A histidine, the first of an adjacent pair on a target helix, sat where two helices of our starting minibinder came together. The target was a DinB family protein from Ureibacillus, possibly just one domain of it.

The target sequence: MDKNKEKILIYFENSVGFVNKLSKLSDQEWQSLTENGKWTVAGIIVHFISLDAFVLHHRVPYFKKGGVFPKEPDKDKIKHQSLIESKIRKKEDVIEQFILGRRSLIVAINNLEDELWKKNYKINSASYTISKYFSEYIDYDIKLFHKIKKAINLK

The 69-residue starting binder: DEAVLLLFSRRELNRLFRRFLQILFTYQRAFPGVDEVDPDSFRSPDDLTPPVRENFLYFLEAALQTRRQ

Computed backbone of the complex, before any changes:
Amino acid sequence: MDKNKEKILIYFENSVGFVNKLSKLSDQEWQSLTENGKWTVAGIIVHFISLDAFVLHHRVPYFKKGGVFPKEPDKDKIKHQSLIESKIRKKEDVIEQFILGRRSLIVAINNLEDELWKKNYKINSASYTISKYFSEYIDYDIKLFHKIKKAINLK
Amino acid sequence: DEAVLLLFSRRELNRLFRRFLQILFTYQRAFPGVDEVDPDSFRSPDDLTPPVRENFLYFLEAALQTRRQ
Repeated sequence: MDKNKEKILIYFENSVGFVNKLSKLSDQEWQSLTENGKWTVAGIIVHFISLDAFVLHHRVPYFKKGGVFPKEPDKDKIKHQSLIESKIRKKEDVIEQFILGRRSLIVAINNLEDELWKKNYKINSASYTISKYFSEYIDYDIKLFHKIKKAINLK
Repeated sequence: DEAVLLLFSRRELNRLFRRFLQILFTYQRAFPGVDEVDPDSFRSPDDLTPPVRENFLYFLEAALQTRRQ
């Protein structure tokens, strides 16, 4: 097993546990604004659902079978749509979909065979290993979780 | 793998398939133009392309793990 594969899987499992605890938030806390006023807690979790699904459908298969990796869409459009979606969906449904989606990604990452972790891939004119790709994904993920933690601690 | 299908009733598979499509539809709204798929065009898991079907099997494994907690 690649050294970083286990660390990546442990991070994702820990994030599932954290989001599961958000079921205890009040509706006001769930919809509370993060520090810069551009995200809500709910909006961030819906955003994760969309990003995890993108990785599962448009990154993992290309690590396995090759081909040209699809471009990422505009992050501002993703954020805007995630905020809209988060206003109309129930907290418990969003949390359940996050957990199922992220656990699906955990299963998919675990099924990436060891030989694939040694390959280099071109994604948007940059070179990646699978380990580098998921490490960068996790860095972005951690920044957003930090915003959630600050928002719910201030209440 | 395909063995995970045997662990669910047809009613459970249909319900889980609908939830899988909800996630797919959520990301498509967030990523317009990446994969414009009408969710109503998928009537059963058999309509899924091989890579999407593989992701549905991962989703079923995730669902088993979630039920055990």

Every structure I describe, and every gain, loss or tie, was computed rather than measured. Mutations always refer to the binder, and each design was built on the current lead and compared with it.

We began with R19I, in the binder's second helix, where arginine formed a salt bridge with target Glu96. If I had to sum up the prediction in a word, it would be better, and by a long way. Ile19 settled against target Leu100, suggesting that a hydrophobic contact was worth more here than the ion pair. This became the current lead.

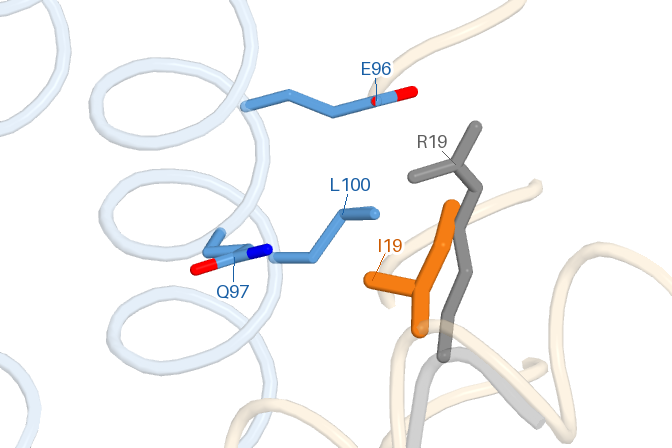
R19I beside target Glu96, Gln97 and Leu100, with the old side chain gray, the new one orange and the target's residues blue. Throughout, dashed lines are the polar contacts of just the one model drawn; the discussion ignores those that don't recur across predictions.

Y58Q/F59I changed the third helix. Tyr58 hydrogen-bonded to target Lys64 and lay across Ser104, Val107, Ala108 and Asn111, while Phe59 touched target Leu100. Predicted affinity was badly compromised. Ile59 reached target Leu100 and Ser104, but Gln58 kept only Ala108. Lost ring coverage was a plausible cause, though the two mutations were not separated.

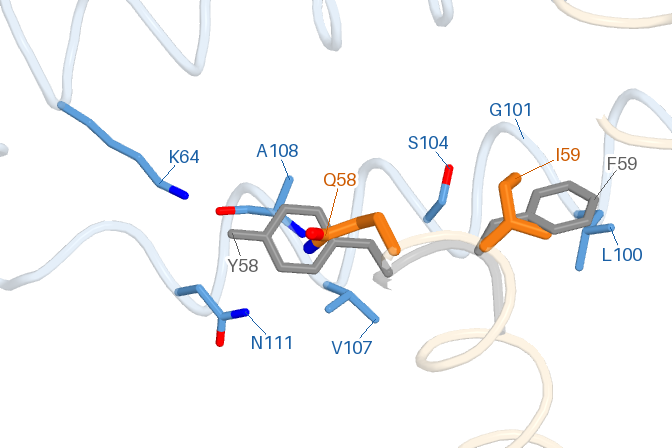
Y58Q/F59I near target Lys64, Leu100, Val107 and Ala108.

In I19Y/Q69N, the isoleucine had rested on target Leu100, and the terminal glutamine had grazed target Arg103. According to the model, binding decreased sharply. Tyr19 hydrogen-bonded to target Asp93 and Glu96 but left Leu100, and Asn69 found no steady partner. Polar contacts again seemed a poor substitute for covering that leucine.

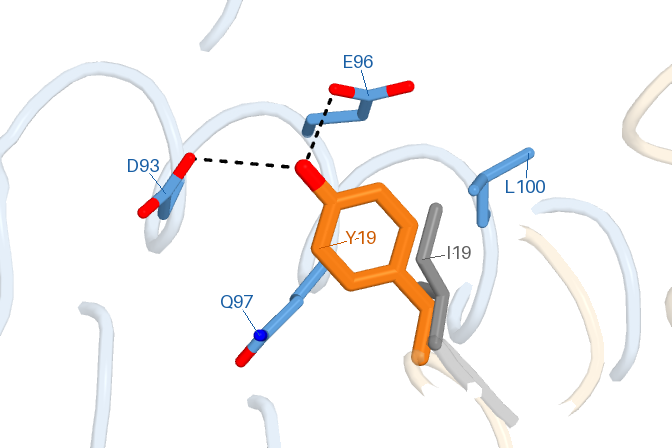
I19Y with target Asp93, Glu96, Gln97 and Leu100.

Next came Y27W/V34I/F59L/A62E. Tyr27 lay against target Ser50, Ala53 and Phe54 and hydrogen-bonded to His58, which the binder's Val34 brushed. Phe59 and Ala62 met target Leu100 and Arg103, respectively. I flagged this one as probably far looser than the current lead. No reliable placement emerged, so the contacts could not tell us which mutation mattered.

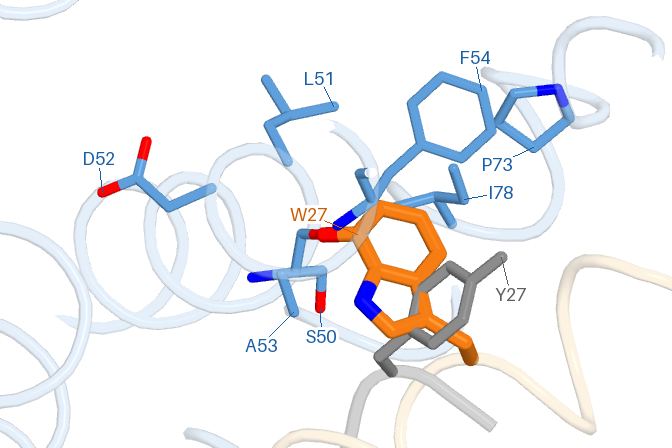
Y27W near target Ser50, Ala53, Phe54 and Ile78.

A62G/T66E altered two third-helix residues facing target Arg103, the alanine by packing and the threonine by a hydrogen bond. Following these mutations, the complex was predicted to be more stable. Glu66 formed a salt bridge with that arginine and touched target Ile99, while Gly62 made only faint contact. Charge pairing was a likely contributor, although the mutations arrived together. This became the current lead.

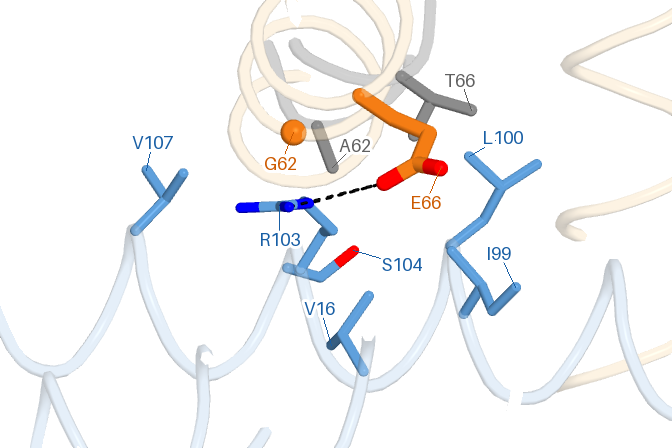
A62G/T66E with target Ile99, Leu100, Arg103 and Val107.

Q69R replaced the terminal glutamine, which by now had no steady partner. In a word, the prediction was neutral. Arg69 paired with target Glu13 but also approached the positive Arg103, so attraction and repulsion may have cancelled. We kept the lead.

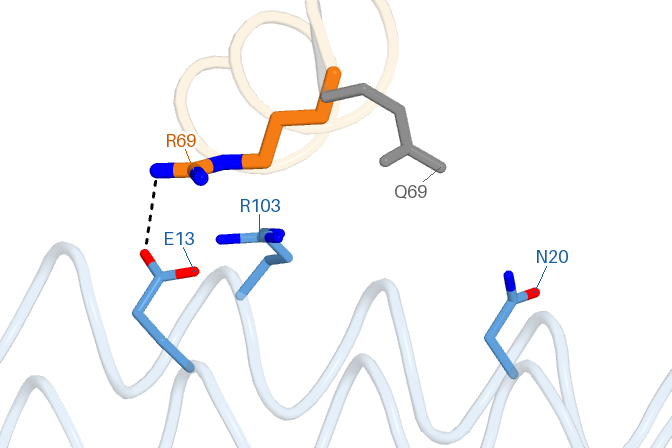
Q69R with target Glu13, Asn20 and Arg103.

Y27R/F31I/D35E/E61I involved several regions. Tyr27 contacted target Ala53, Phe54, His57 and His58, and the loop residue Phe31 nestled among target Ser50, Phe54, Pro73 and Ile78. Asp35 hydrogen-bonded to target His58, and Glu61 touched target Val107. Predicted affinity fell steeply, and the model could not place the binder with confidence. Removing two aromatic rings from a largely nonpolar patch was my suspicion, but nothing isolated it.

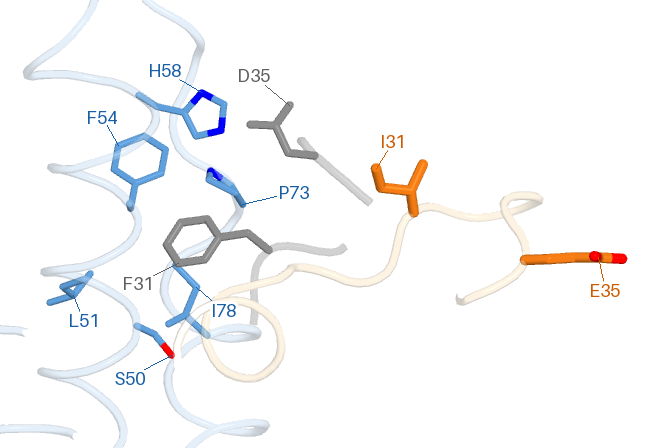
F31I/D35E, laid onto the earlier design's pose, near target Phe54, His58, Pro73 and Ile78.

D1S/Y58L exchanged an aspartate with no steady contact and the tyrosine spanning target Lys64, Val107, Ala108 and Asn111. According to the model, binding was essentially unaffected. Ser1 stayed free, and Leu58 held only target Val107. Perhaps leucine supplied enough hydrophobic bulk in this setting, but the lead stood.

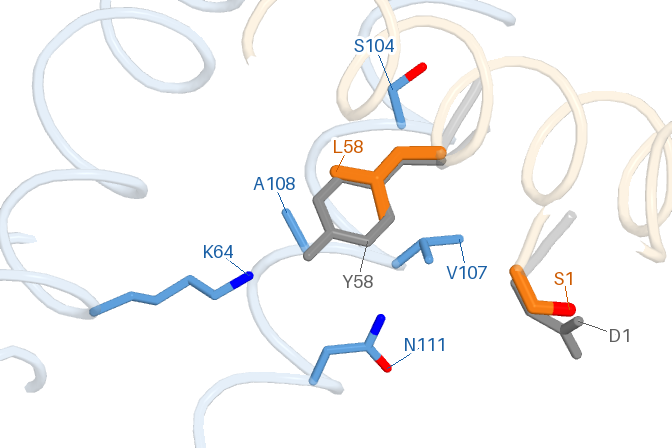
D1S/Y58L, with target Lys64, Val107, Ala108 and Asn111.

Then came L16V/D35S/N55H/Q65E. Leu16 skimmed target Leu100, Asp35 hydrogen-bonded to target His58, and Gln65 grazed target Arg103 and Val107. Asn55, on the third helix, touched target Leu56 and His57, hydrogen-bonding to the former's backbone and to the latter. I flagged this design as probably tighter. His55 lost the backbone bond but kept the rest, and Glu65 leaned on target Arg103, while Val16 and Ser35 made little or no contact. A ring beside the target histidine or another acid near the arginine could have helped. All four mutations went into the new lead.

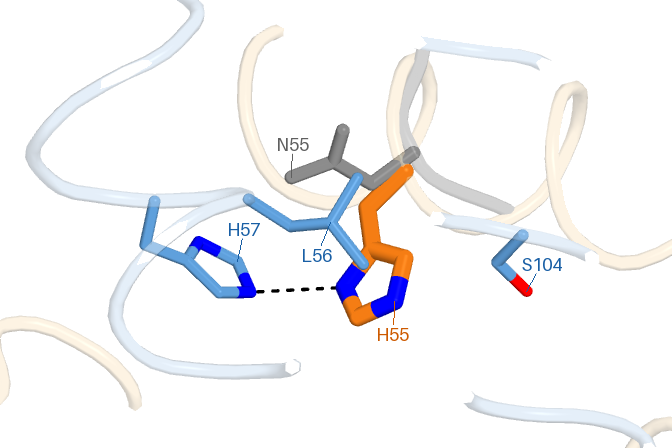
N55H with target Leu56, His57 and Ser104.

In R29M/G62A, the second-helix arginine had touched target Gln81 and formed a salt bridge with Glu85, despite sitting near Arg89. The glycine had barely reached target Arg103 and Val107. Afterwards, the modelled complex was much less stable. Met29 retained only target Gln81, while Ala62 touched target Arg103. The missing salt bridge was a likely cost, though undoing the glycine may also have counted.

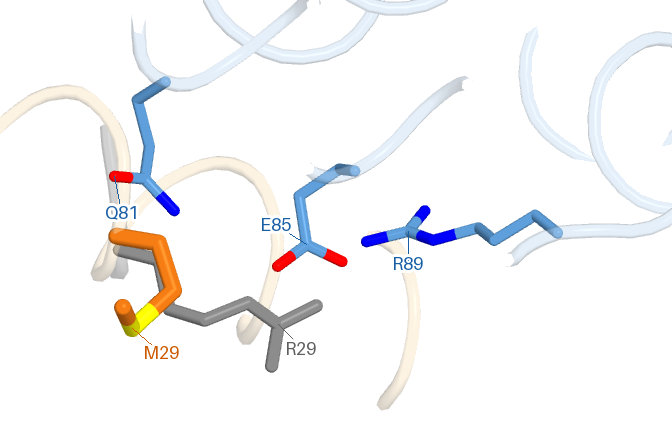
R29M with target Gln81, Glu85 and Arg89.

Q22A/V34E/H55N/Y58L replaced a glutamine on target Gln97, a valine on target His58, the histidine against target Leu56 and His57, and the tyrosine running from target Lys64 to Asn111. My one-word summary of the prediction would be worse. Ala22 and Glu34 scarcely touched the target. Asn55 regained its backbone bond, but Leu58 covered only target Val107 and Ala108. Thinner packing may have been responsible.

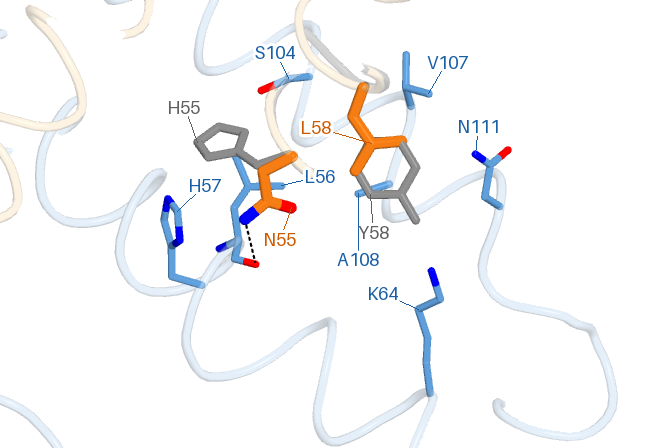
H55N/Y58L with target Leu56, His57, Lys64 and Val107.

R29Q changed only the arginine paired with target Glu85. Predicted affinity was compromised. Gln29 still touched target Gln81 but could not form a salt bridge. With methionine also lacking a charge, I inferred that this position benefited from a positive side chain.

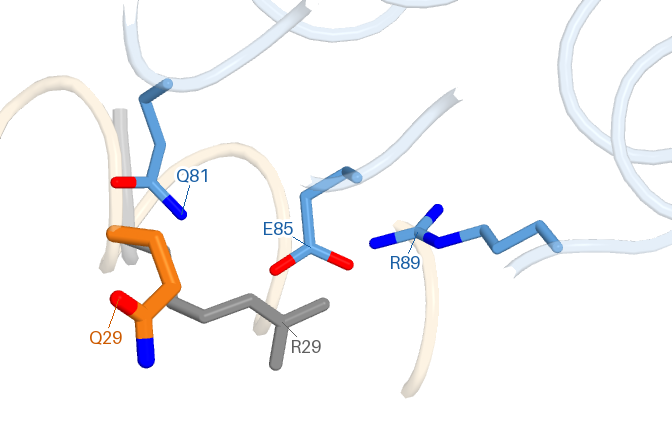
R29Q with target Gln81, Glu85 and Arg89.

H55N/Y58L took on just the histidine beside target Leu56 and His57 and the tyrosine bonded to target Lys64. According to the model, binding decreased. Asn55 bonded to both of the histidine's partners, Leu58 kept target Val107 and Ala108, and the binder's Glu54 lost its salt bridge with target Lys64. This pair sufficed for a loss. Since leucine had been tolerated earlier, giving up His55 may have mattered, although the background differed.

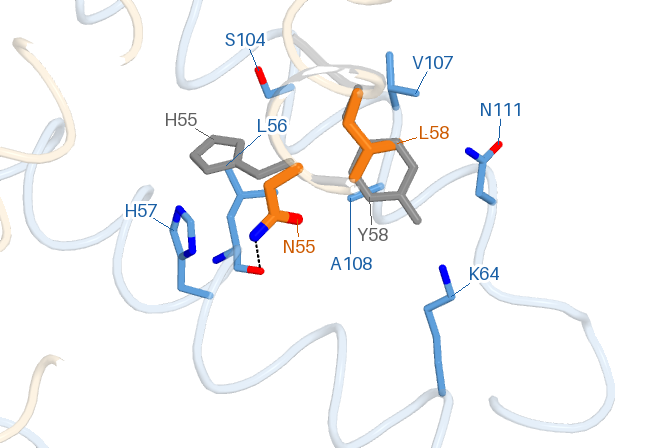
H55N/Y58L near target His57, Lys64, Val107 and Ala108.

Q22A/L64A trimmed the glutamine on target Gln97 and a third-helix leucine with no steady partner. I flagged it as probably indistinguishable from the current lead, which we kept. Ala22 still reached target Gln97 and Ala64 remained free, so neither longer side chain appeared essential.

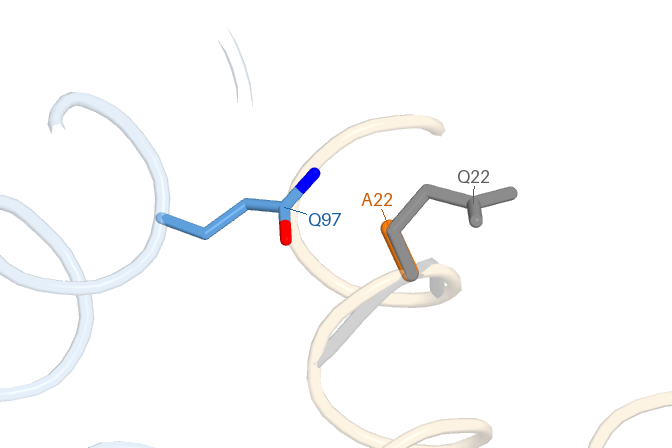
Q22A with target Gln97.

R29A/H55L/F59V/G62R replaced the arginine paired with target Glu85, the histidine bonded to target His57, the phenylalanine on target Leu100 and Ser104, and the glycine near target Arg103. Following these mutations, the complex was predicted to be far less stable, with no trustworthy binding geometry. Lost contacts and a new positive charge near the target arginine were both possible causes.

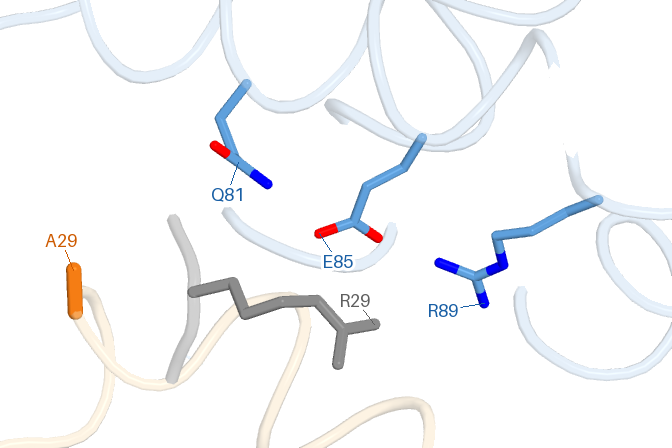
R29A, laid onto the earlier design's pose, with target Gln81, Glu85 and Arg89.

Y58S changed only the tyrosine that bonded to target Lys64 and covered Ser104, Val107, Ala108 and Asn111. In a word, the prediction was worse, and greatly so. Ser58 barely reached target Ser104 and Val107. Alongside the glutamine and leucine designs, this suggested that the position needed hydrophobic bulk, which a hydroxyl alone could not replace.

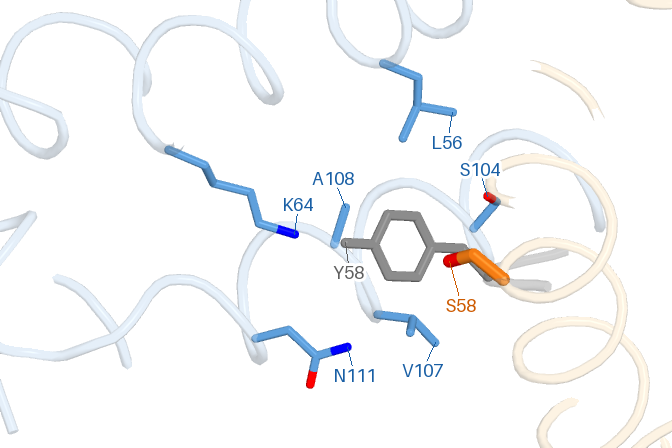
Y58S with target Lys64, Ser104, Val107, Ala108 and Asn111.

V34E swapped the loop valine resting on target His58. Predicted affinity was about unaltered. Glu34 made a backbone hydrogen bond with that histidine and touched target Pro73, while the binder's Tyr27 lost its packing on the histidine. These changes may have balanced out, and the lead stayed.

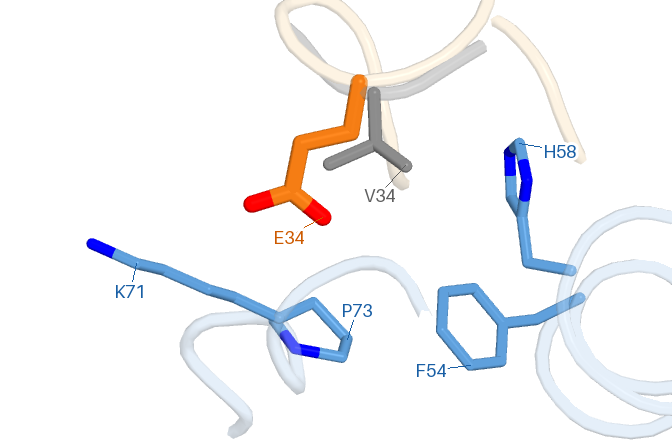
V34E with target Phe54, His58, Lys71 and Pro73.

The best design overall therefore carried L16V/R19I/D35S/N55H/A62G/Q65E/T66E. Its interface was modelled with confidence, and its predicted binding was far better than the starting binder's.

Its sequence: DEAVLLLFSRRELNRVFRIFLQILFTYQRAFPGVSEVDPDSFRSPDDLTPPVREHFLYFLEGALEERRQ

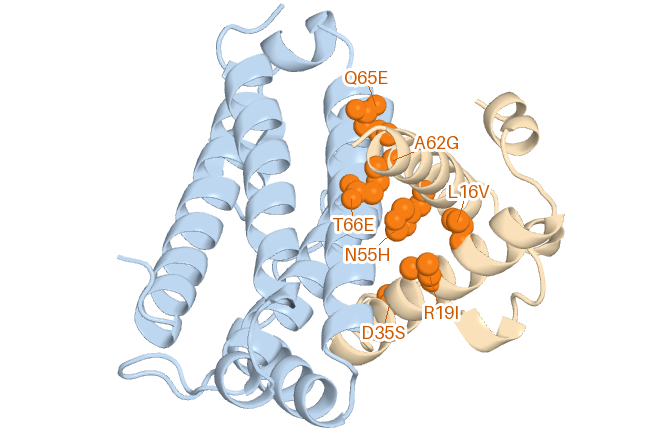
The final complex, with the target pale blue, the binder pale orange and the side chains that differ from the start as orange spheres.

So what did this target want? The predictions favored a branched hydrophobic residue at binder position 19 against target Leu100, a positive side chain at 29 for target Glu85, and a bulky residue, preferably tyrosine, at 58 over target Val107 and Ala108. Those three had the clearest support.

From combined mutations, the predictions also favored histidine at binder position 55 beside target His57, and glycine at 62 with glutamates at 65 and 66 around target Arg103. They leaned toward keeping the binder's Tyr27 and Phe31 around target Phe54, and its Phe59 on target Leu100, though none was changed alone. Binder positions 1, 22, 34, 64 and 69 tolerated some substitution. The things to avoid, by these predictions, were a small or polar replacement for Tyr58, a neutral residue at 29, and trading the hydrophobic contact at 19 for polar ones.